Designing an antibody Fv against the YwpF-like protein

An arginine projects from a helix of the target, a YwpF-like protein from Bacillales, and meets neighboring aspartates on the starting antibody's light chain. All the structures and binding effects described here are computed, and none is measured.

Target sequence: MSLLKTFKMLSMTLVQGDQTIAIPLVDGIIINQENSHRSWILEMYVDKKDSTIFEQYNGSGELVEVKVVISYPENEPASFEVAVYAVKEIGDYVSVLLKGMLIRTRRKYALQLLTELVQDGLTGEKLITRFENDMRQRPHLKKDSAEI

Starting antibody: VH: QVQLQQSDAELVKPGASVKISCKASGYTITNDAMHWVKQKPEQGLEWIGYIFLEDGLAKYNEKFKGKATLTADKSSSTAYMQLNSLTSEDSAVYFCKMDSIDYWGQGTTLTVSS VL: DIVMTQSQKFMSTSLGNRVSVTCKASQNIDDDLAWFQQKPGQSPKTLIYSASTRASGVPDRFTGSGSGTDFTLTINNVQSEDLAEYFCQQYYSTRWTFGGGTKLEIK

Co-folded model of the target and the binder:
């Protein structure tokens, strides 16, 4: 059974090669299903003029990197690797649906992993061994959304 | 034991297309990606992109967008790379490699000559 | 892109010697660095990952060191089978980049 967590998406930047493109949002939400490889769902509403860039990705199977500011304007952007699943006109706006995974720096992953292992009661040699193995295998973390 | 078996060497004319395969035997982890890498004679290695065998979603090096197209057949654990509009600059050895596994494919030599 | 530089394209040594292959990243990559060996006519073989961890089956005479931007592969007691090209690779980014390679010659 998945646990759904919903967040407000305040801004979006699309990464293309070495360039970034800010996407003005009318509205946006982020949902974390916490039970699958591509557990993050991003849905945004944009003006028609801002939706054109997403048509090339719509249903293409191509993964792209996006950076989003979540919940509060002062939060650091979070990076996701997502595919565009739908681009649909809704009244005067366009809805863009994206699905994918949170991209986490090695440092941020390590900090969250260590926190979860300690919270699970691991100490000493067992903690060290498990941490070393998990840093190599990079399992999904129990509180993936806690980094947002 | 996981093994990566690539298709045989190809000799093609400029302007043609070629499809190179990489079959993973021994099973595939569901969140594992297959990478493709180009090596020109006496030169270094260049990353092309990767594809997830589970759902066929792929990421590309911008340099290779339009040149390379990655696809996958989950039922046969096979990844494919199609190279289009071939020129002599595409002549190289192409390797596949799984993200989480230390093994590399044996390489597929592509020769584009007039 | 993160540029990986191996400044020495060729190195020459004798059996039993110690050699060091260097690799420099254009930005901090923590320890997300691998070293590969490629013998003539063969595909690459992983020697080191996480900058200093030997892959399974790799002899103790291969050691990796460094973090951040400066990395070194050291081969102690060089053997004839070490005739190969050695590459570094960063995986700090999902967009992999590789060093240009260093060819080791045994005299």
């Amino acid at each position: 059974m998945s646990l759904l967590k919903t967040f407000k998406m305040l801004s979006m930047t699309l990464v293309q090669g070495d360039q970034t493109i800010a996407i003005p949002l009318v509205d946006g939400i982020i949902i974390n299903q916490e039970n699958s490889h591509r557990s993050w769902i991003l849905e945004m509403y944009v003006d028609k003029k801002d939706s054109t860039i997403f048509e090339q990705y719509n249903g293409s199977g191509e993964l792209v990197e996006v950076k989003v500011v979540i919940s509060y304007p002062e939060n650091e952007p979070a990076s996701f690797e997502v595919a565009v699943y739908a681009v649909k006109e809704i009244g005067d706006y366009v809805s863009v649906l994206l699905k994918g995974m949170l991209i986490r720096t090695r440092r941020k992953y390590a900090l969250q992993l260590l926190t979860e292992l300690v919270q699970d009661g691991l100490t000493g040699e067992k903690l060290i061994t498990r941490f070393e193995n998990d840093m190599r295998q990079r399992p999904h973390l129990k509180k993936d959304s806690a980094e947002i | 034991q996981v093994q990566l078996q690539q298709s045989d060497a190809e000799l093609v004319k400029p302007g043609a297309s070629v499809k190179i395969s990489c079959k993973a035997s021994g099973y595939t982890i569901t969140n594992d990606a297959m990478h493709w890498v180009k090596q020109k004679p006496e030169q270094g290695l260049e990353w092309i992109g990767y594809i997830f065998l589970e759902d066929g979603l792929a990421k590309y090096n911008e340099k290779f967008k339009g040149k390379a197209t990655l696809t996958a057949d989950k039922s046969s654990s096979t990844a494919y790379m199609q190279l289009n509009s071939l020129t002599s600059e595409d002549s190289a050895v192409y390797f596949c490699k799984m993200d989480s596994i230390d093994y590399w494919g044996q390489g597929t030599t592509l020769t584009v000559s007039s | 892109d993160i540029v990986m530089t191996q400044s020495q394209k060729f190195m020459s040594t004798s059996l039993g010697n110690r050699v060091s292959v260097t690799c420099k990243a254009s930005q901090n990559i923590d320890d997300d660095l691998a070293w590969f060996q490629q013998k003539p006519g063969q595909s690459p073989k992983t020697l080191i990952y996480s900058a200093s961890t030997r892959a399974s089956g790799v002899p103790d005479r291969f050691t990796g060191s460094g973090s951040g931007t400066d990395f070194t592969l050291t081969i102690n007691n060089v053997q004839s089978e070490d005739l190969a090209e050695y590459f570094c690779q960063q995986y700090y980014s999902t967009r992999w980049t590789f060093g240009g390679g260093t060819k080791l010659e045994i005299k």

Numbering is sequential along each chain and follows no antibody scheme. Binder residues are marked heavy or light, and unmarked residues belong to the target.

The arginine is R106, and its partners are light D31 and light D32. Nearby, the heavy chain's CDR-H2 loop lies across the target loops carrying R38 and L63, while heavy Y50 and heavy K59 engage E81 on a strand.

Candidate 1. The heavy A58S variant is predicted to lose affinity relative to the starting design. This CDR-H2 residue forms backbone hydrogen bonds with G61 and L63, and serine keeps them. Elsewhere, heavy Y50 gains contact with L63, but heavy L57 leaves A83 and light D32 loses its salt bridge to R106. The added hydroxyl may unsettle the loop's fit. Alanine stays.

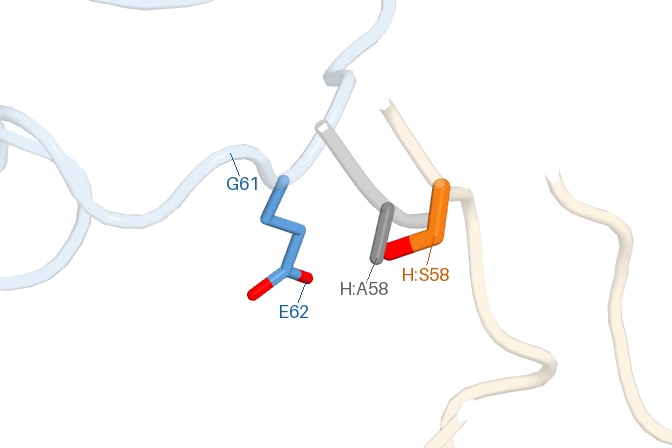
Heavy A58S beside target G61 and E62, with the old side chain in gray, the new one in orange and target residues in blue. The close-ups each come from a single predicted structure, whose polar contacts are dashed; the text follows the consensus of the predictions, so the two can differ.

Candidate 2. When heavy L57Y is introduced, the modelled complex is far weaker. The CDR-H2 leucine nestles among R38, G61, L63 and A83, whereas the tyrosine variant cannot be placed reliably on the target. A long, rigid ring probably fits poorly in a space that suits a compact, branched side chain. The mutation is dropped.

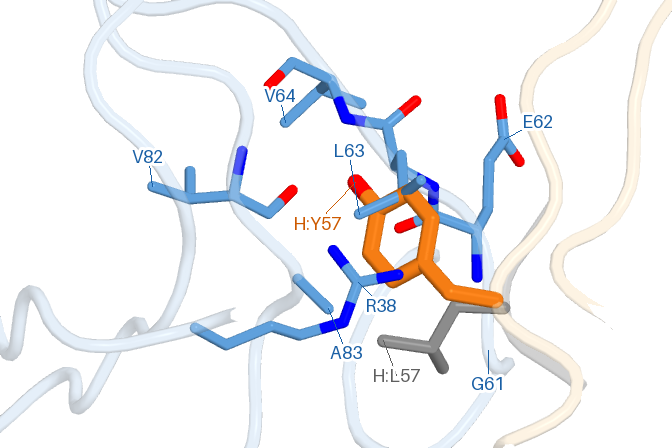
Heavy L57Y, overlaid on the earlier pose, among target R38, G61, L63 and A83.

Candidate 3. After heavy F52E and light D31E, the binder is expected to hold the target far more loosely than the best design so far does. Heavy F52 in CDR-H2 rests against H37, R38 and L63, and light D31 in CDR-L1 pairs with R106. The variant has no dependable binding geometry. Trading an aromatic surface for a charge is the more drastic change, but this pair alone cannot assign blame. Neither is kept.

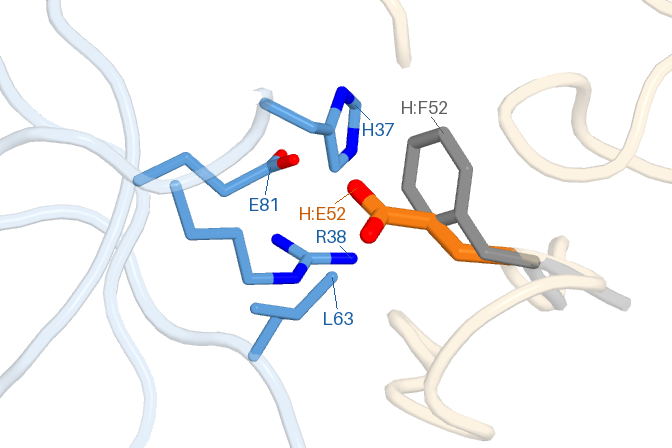
Heavy F52E, overlaid on the earlier pose, near target H37, R38, L63 and E81.

Candidate 4. Heavy Y50N with heavy L57S may, by prediction, render the binder far less potent at binding the target. Heavy Y50 in CDR-H2 hydrogen-bonds to E81, which asparagine may be too short to reach, and serine would leave much of the leucine's niche empty. Both explanations are inferences, since the new complex is too uncertain to read. Both mutations are discarded.

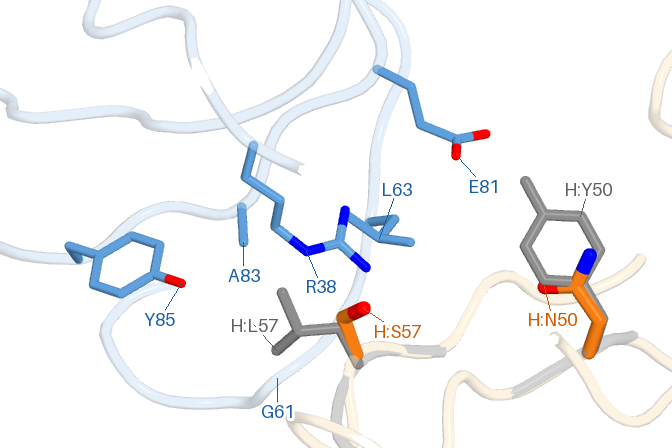
Heavy Y50N and L57S, overlaid on the earlier pose, with target R38, L63, E81 and A83.

Candidate 5. For the variant with heavy F52I and heavy L57E, computed affinity is far lower than for the best design so far. Both original side chains touch R38 and L63, and no trustworthy arrangement emerges without them. Glutamate might seem a natural partner for R38, but it would also bring charge against nonpolar L63 and A83, while isoleucine lacks phenylalanine's flat face. Either could contribute, and neither is adopted.

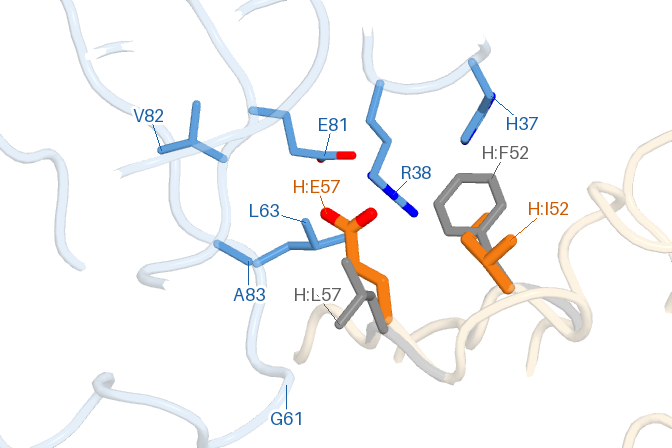
Heavy F52I and L57E, overlaid on the earlier pose, with target H37, R38, L63 and A83.

Candidate 6. The variant carrying light D31N and light T94V loses a great deal of predicted affinity. Asparagine removes a charge that pairs with R106, and valine removes the hydroxyl from a CDR-L3 threonine that only grazes E81. The variant's placement is uncertain, so contacts cannot tell us which change matters. The starting design stands.

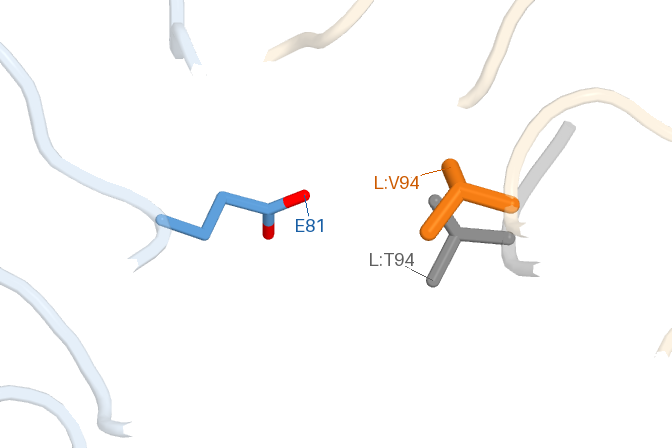
Light T94V, overlaid on the earlier pose, beside target E81.

Candidate 7. When light D31E is introduced alone, the modelled complex is about as tight as before. The longer side chain keeps its charge, but the salt bridge to R106 fades to a glancing contact, so that bridge seems dispensable. This also points to heavy F52E as the likelier cause of the loss in candidate 3. The mutation is not carried forward.

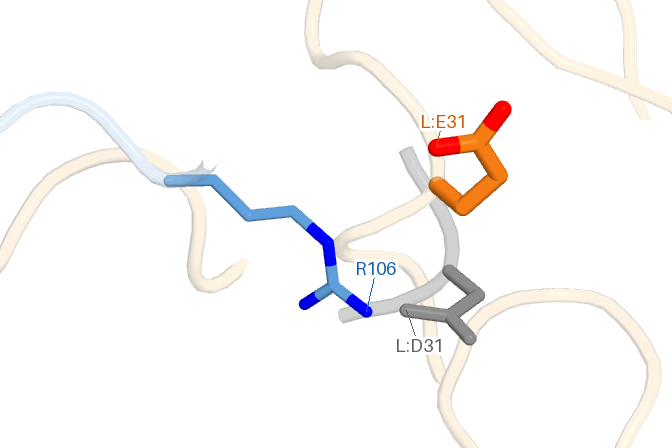
Light D31E beside target R106.

Candidate 8. After heavy N31L and heavy L57N, the binder is predicted to grip the target far more loosely than the best design so far does. Heavy N31 in CDR-H1 merely brushes H37, whereas heavy L57 is well surrounded by target residues. No reliable structure results. Suspicion falls on the polar replacement for leucine, although the effects are not separated here. Both are set aside.

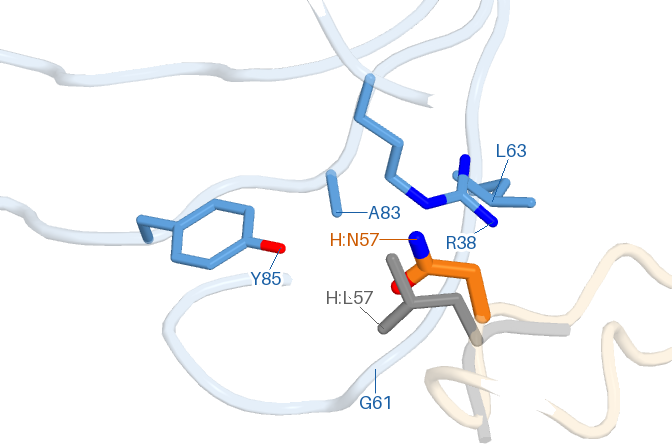
Heavy L57N, overlaid on the earlier pose, among target R38, G61, L63, A83 and Y85.

Candidate 9. Heavy A58F with light T53I may make the binder more potent at binding the target, according to the prediction. Phenylalanine keeps alanine's backbone hydrogen bonds to G61 and L63 and lays its ring along S60, G61 and E62. Light position 53 in CDR-L2 has no persistent target contact before or after. The binder shifts, separating heavy Y60 from E62 and breaking the bridge from light D32 to R106. The ring's extra contact surface plausibly explains the gain, but neither mutation is tested alone. Both enter the best design so far.

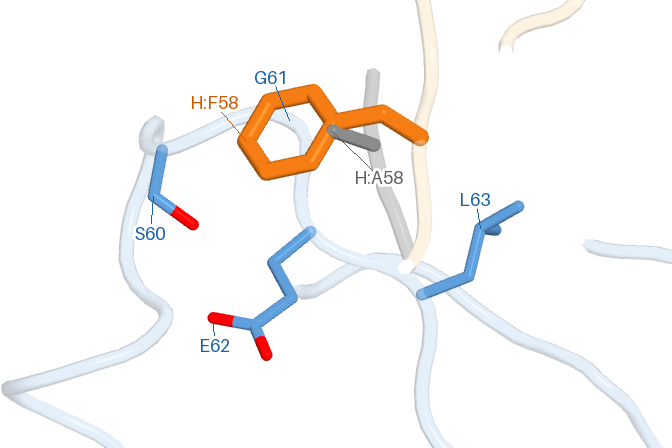
Heavy A58F alongside target S60, G61, E62 and L63.

Candidate 10. Variant heavy D55W has far lower computed affinity than the best design so far. The CDR-H2 aspartate forms a salt bridge with R38, and with tryptophan there the binder finds no convincing position. Lost charge pairing, added bulk or both could be responsible. Aspartate stays.

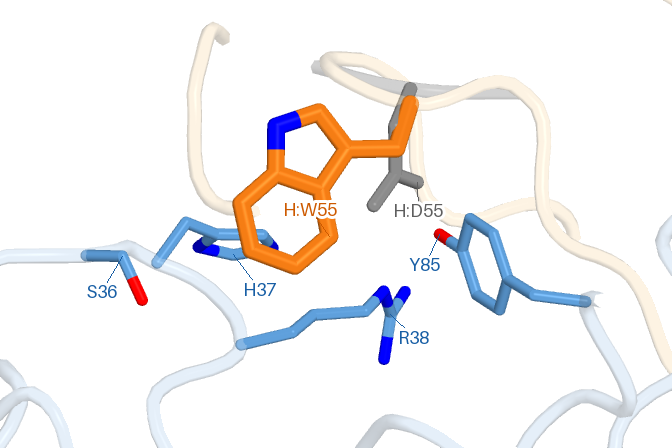
Heavy D55W, overlaid on the earlier pose, near target S36, H37, R38 and Y85.

Candidate 11. The heavy D99E variant gains predicted affinity. Aspartate at this CDR-H3 position makes no lasting target contact, but glutamate forms a salt bridge with R106. One extra methylene apparently gives the same charge the reach it needs. The binder also shifts, bringing heavy F52 against R106 and heavy Y27 against F131 and E132. The mutation is carried forward.

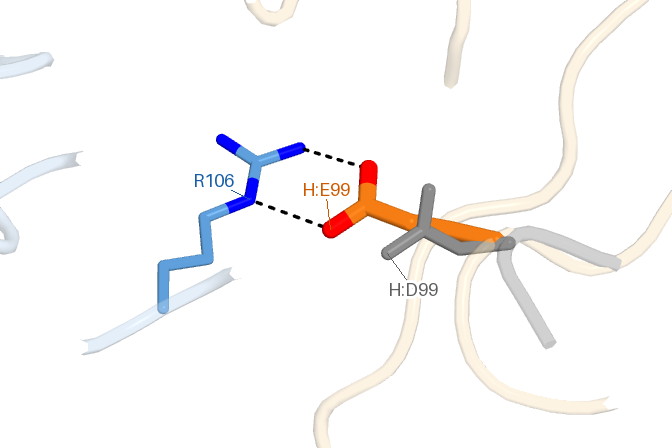
Heavy D99E beside target R106, with the earlier binder overlaid on the new pose.

Candidate 12. When heavy T30Q and light Y49L are introduced, the predicted strength of the complex hardly changes. In CDR-H1, threonine skims R136, and glutamine only skims R136, Q137 and R138. The light framework tyrosine now rests on L111, a contact that leucine gives up. Meanwhile, heavy Y27 trades F131 and E132 for R136, and heavy S100 gains a hydrogen bond to R138. Gains and losses may cancel, and neither mutation is kept.

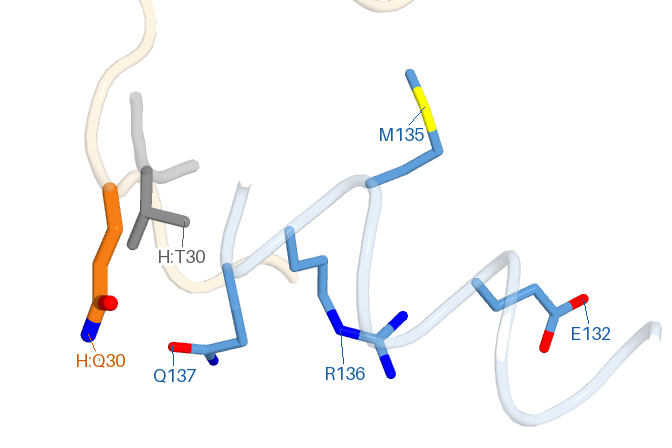
Heavy T30Q near target E132, M135, R136 and Q137.

Candidate 13. After heavy S100I and heavy I101L, the binder is expected to hold the target more tightly than the best design so far does. In CDR-H3, serine has only marginal contact with A110 and M135, whereas heavy I100 presses against A110, L111 and F131. Heavy L101 retains its predecessor's contact with F131 and adds I128. Heavy T30 and heavy N31 gain hydrogen bonds to E132, although heavy Y27 leaves F131 and E132, and heavy Y50 loses a hydrogen bond to R106. Better coverage of a hydrophobic helical surface probably explains the gain. The credit belongs to the pair, and both are kept.

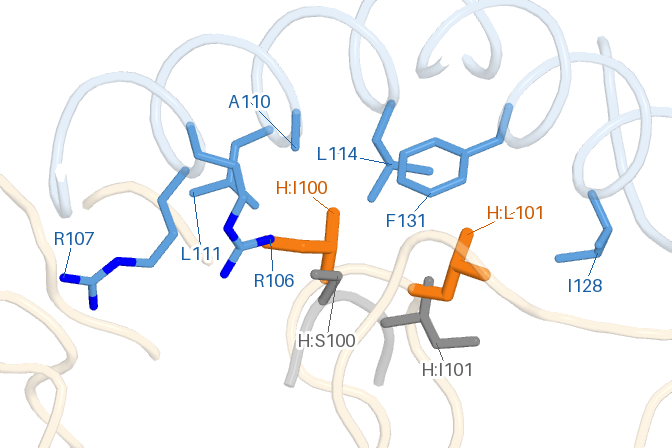
Heavy S100I and I101L among target A110, L111, L114, I128 and F131.

Candidate 14. Heavy L57N alone may leave the binder far less potent at binding the target, as modelled. Asparagine still touches G61 and L63 but loses leucine's contacts with R38 and A83, and neighboring heavy F58 lifts off S60. Because the two side chains are broadly similar in shape, leucine's nonpolar surface seems to be what counts, consistent with candidate 8. Leucine stays.

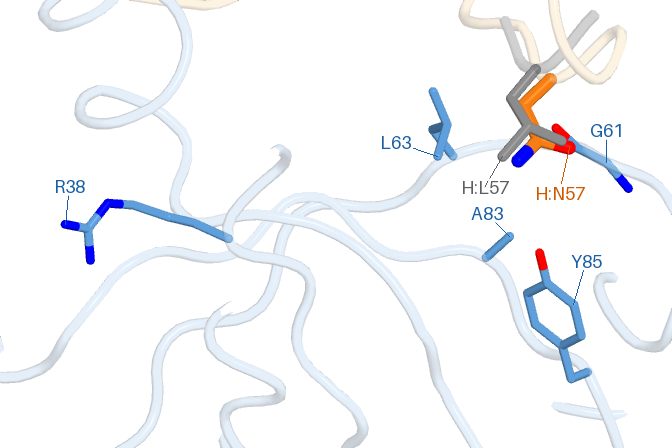
Heavy L57N among target R38, G61, L63, A83 and Y85.

Candidate 15. For variant heavy E99W, predicted affinity is far lower than for the best design so far. The salt bridge to R106 gives way to a faint contact, and heavy T30 and heavy N31 lose hydrogen bonds to E132. Tryptophan can stack against arginine, but here it seems a poor substitute for a well-placed negative charge. Glutamate stays.

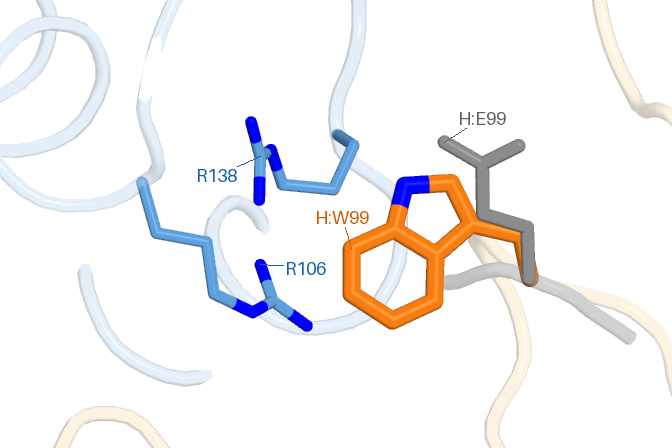
Heavy E99W near target R106 and R138, with the earlier binder overlaid on the new pose.

The best design overall is candidate 13, which carries heavy A58F, D99E, S100I and I101L together with light T53I. It is predicted to bind far better than the starting antibody, and its interface is modelled with confidence.

Final antibody: VH: QVQLQQSDAELVKPGASVKISCKASGYTITNDAMHWVKQKPEQGLEWIGYIFLEDGLFKYNEKFKGKATLTADKSSSTAYMQLNSLTSEDSAVYFCKMEILDYWGQGTTLTVSS VL: DIVMTQSQKFMSTSLGNRVSVTCKASQNIDDDLAWFQQKPGQSPKTLIYSASIRASGVPDRFTGSGSGTDFTLTINNVQSEDLAEYFCQQYYSTRWTFGGGTKLEIK

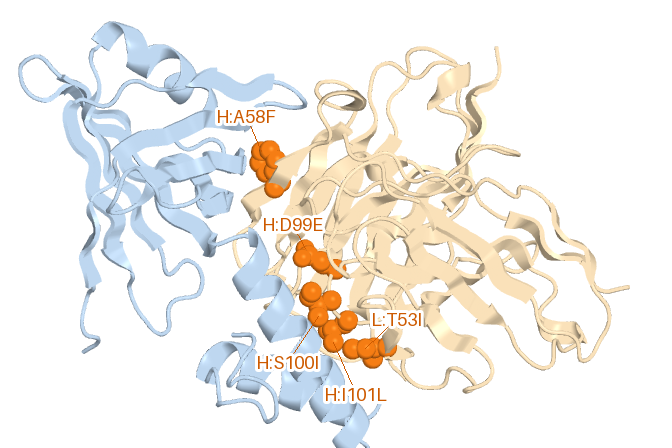
The whole final complex, with the target in pale blue, the binder in pale orange and side chains that differ from the start as orange spheres.

Against the target's loops, the predictions favor a CDR-H2 with leucine at heavy 57, an acid at heavy 55 facing R38, and backbone hydrogen bonds from heavy 58. Aromatic rings at heavy 50, 52 and 58 also look favorable, though that evidence comes from paired mutations. Against the helices, they favor glutamate at heavy 99, long enough to reach R106, and branched hydrophobic residues at heavy 100 and 101 covering A110, L111, I128 and F131.

Supporting contacts in the final model join heavy T30 and heavy N31 to E132, heavy K65 to E62, and light D30 and light D32 to R104. The light CDR-L3 backbone hydrogen-bonds to R107, and light I53 now touches T115. The individual worth of these contacts is untested.

The predictions argue against serine at heavy 58, tryptophan in place of the acids at heavy 55 and 99, and probably a negative charge at heavy 52. Most consistently, they disfavor polar, charged or bulky aromatic replacements for heavy L57.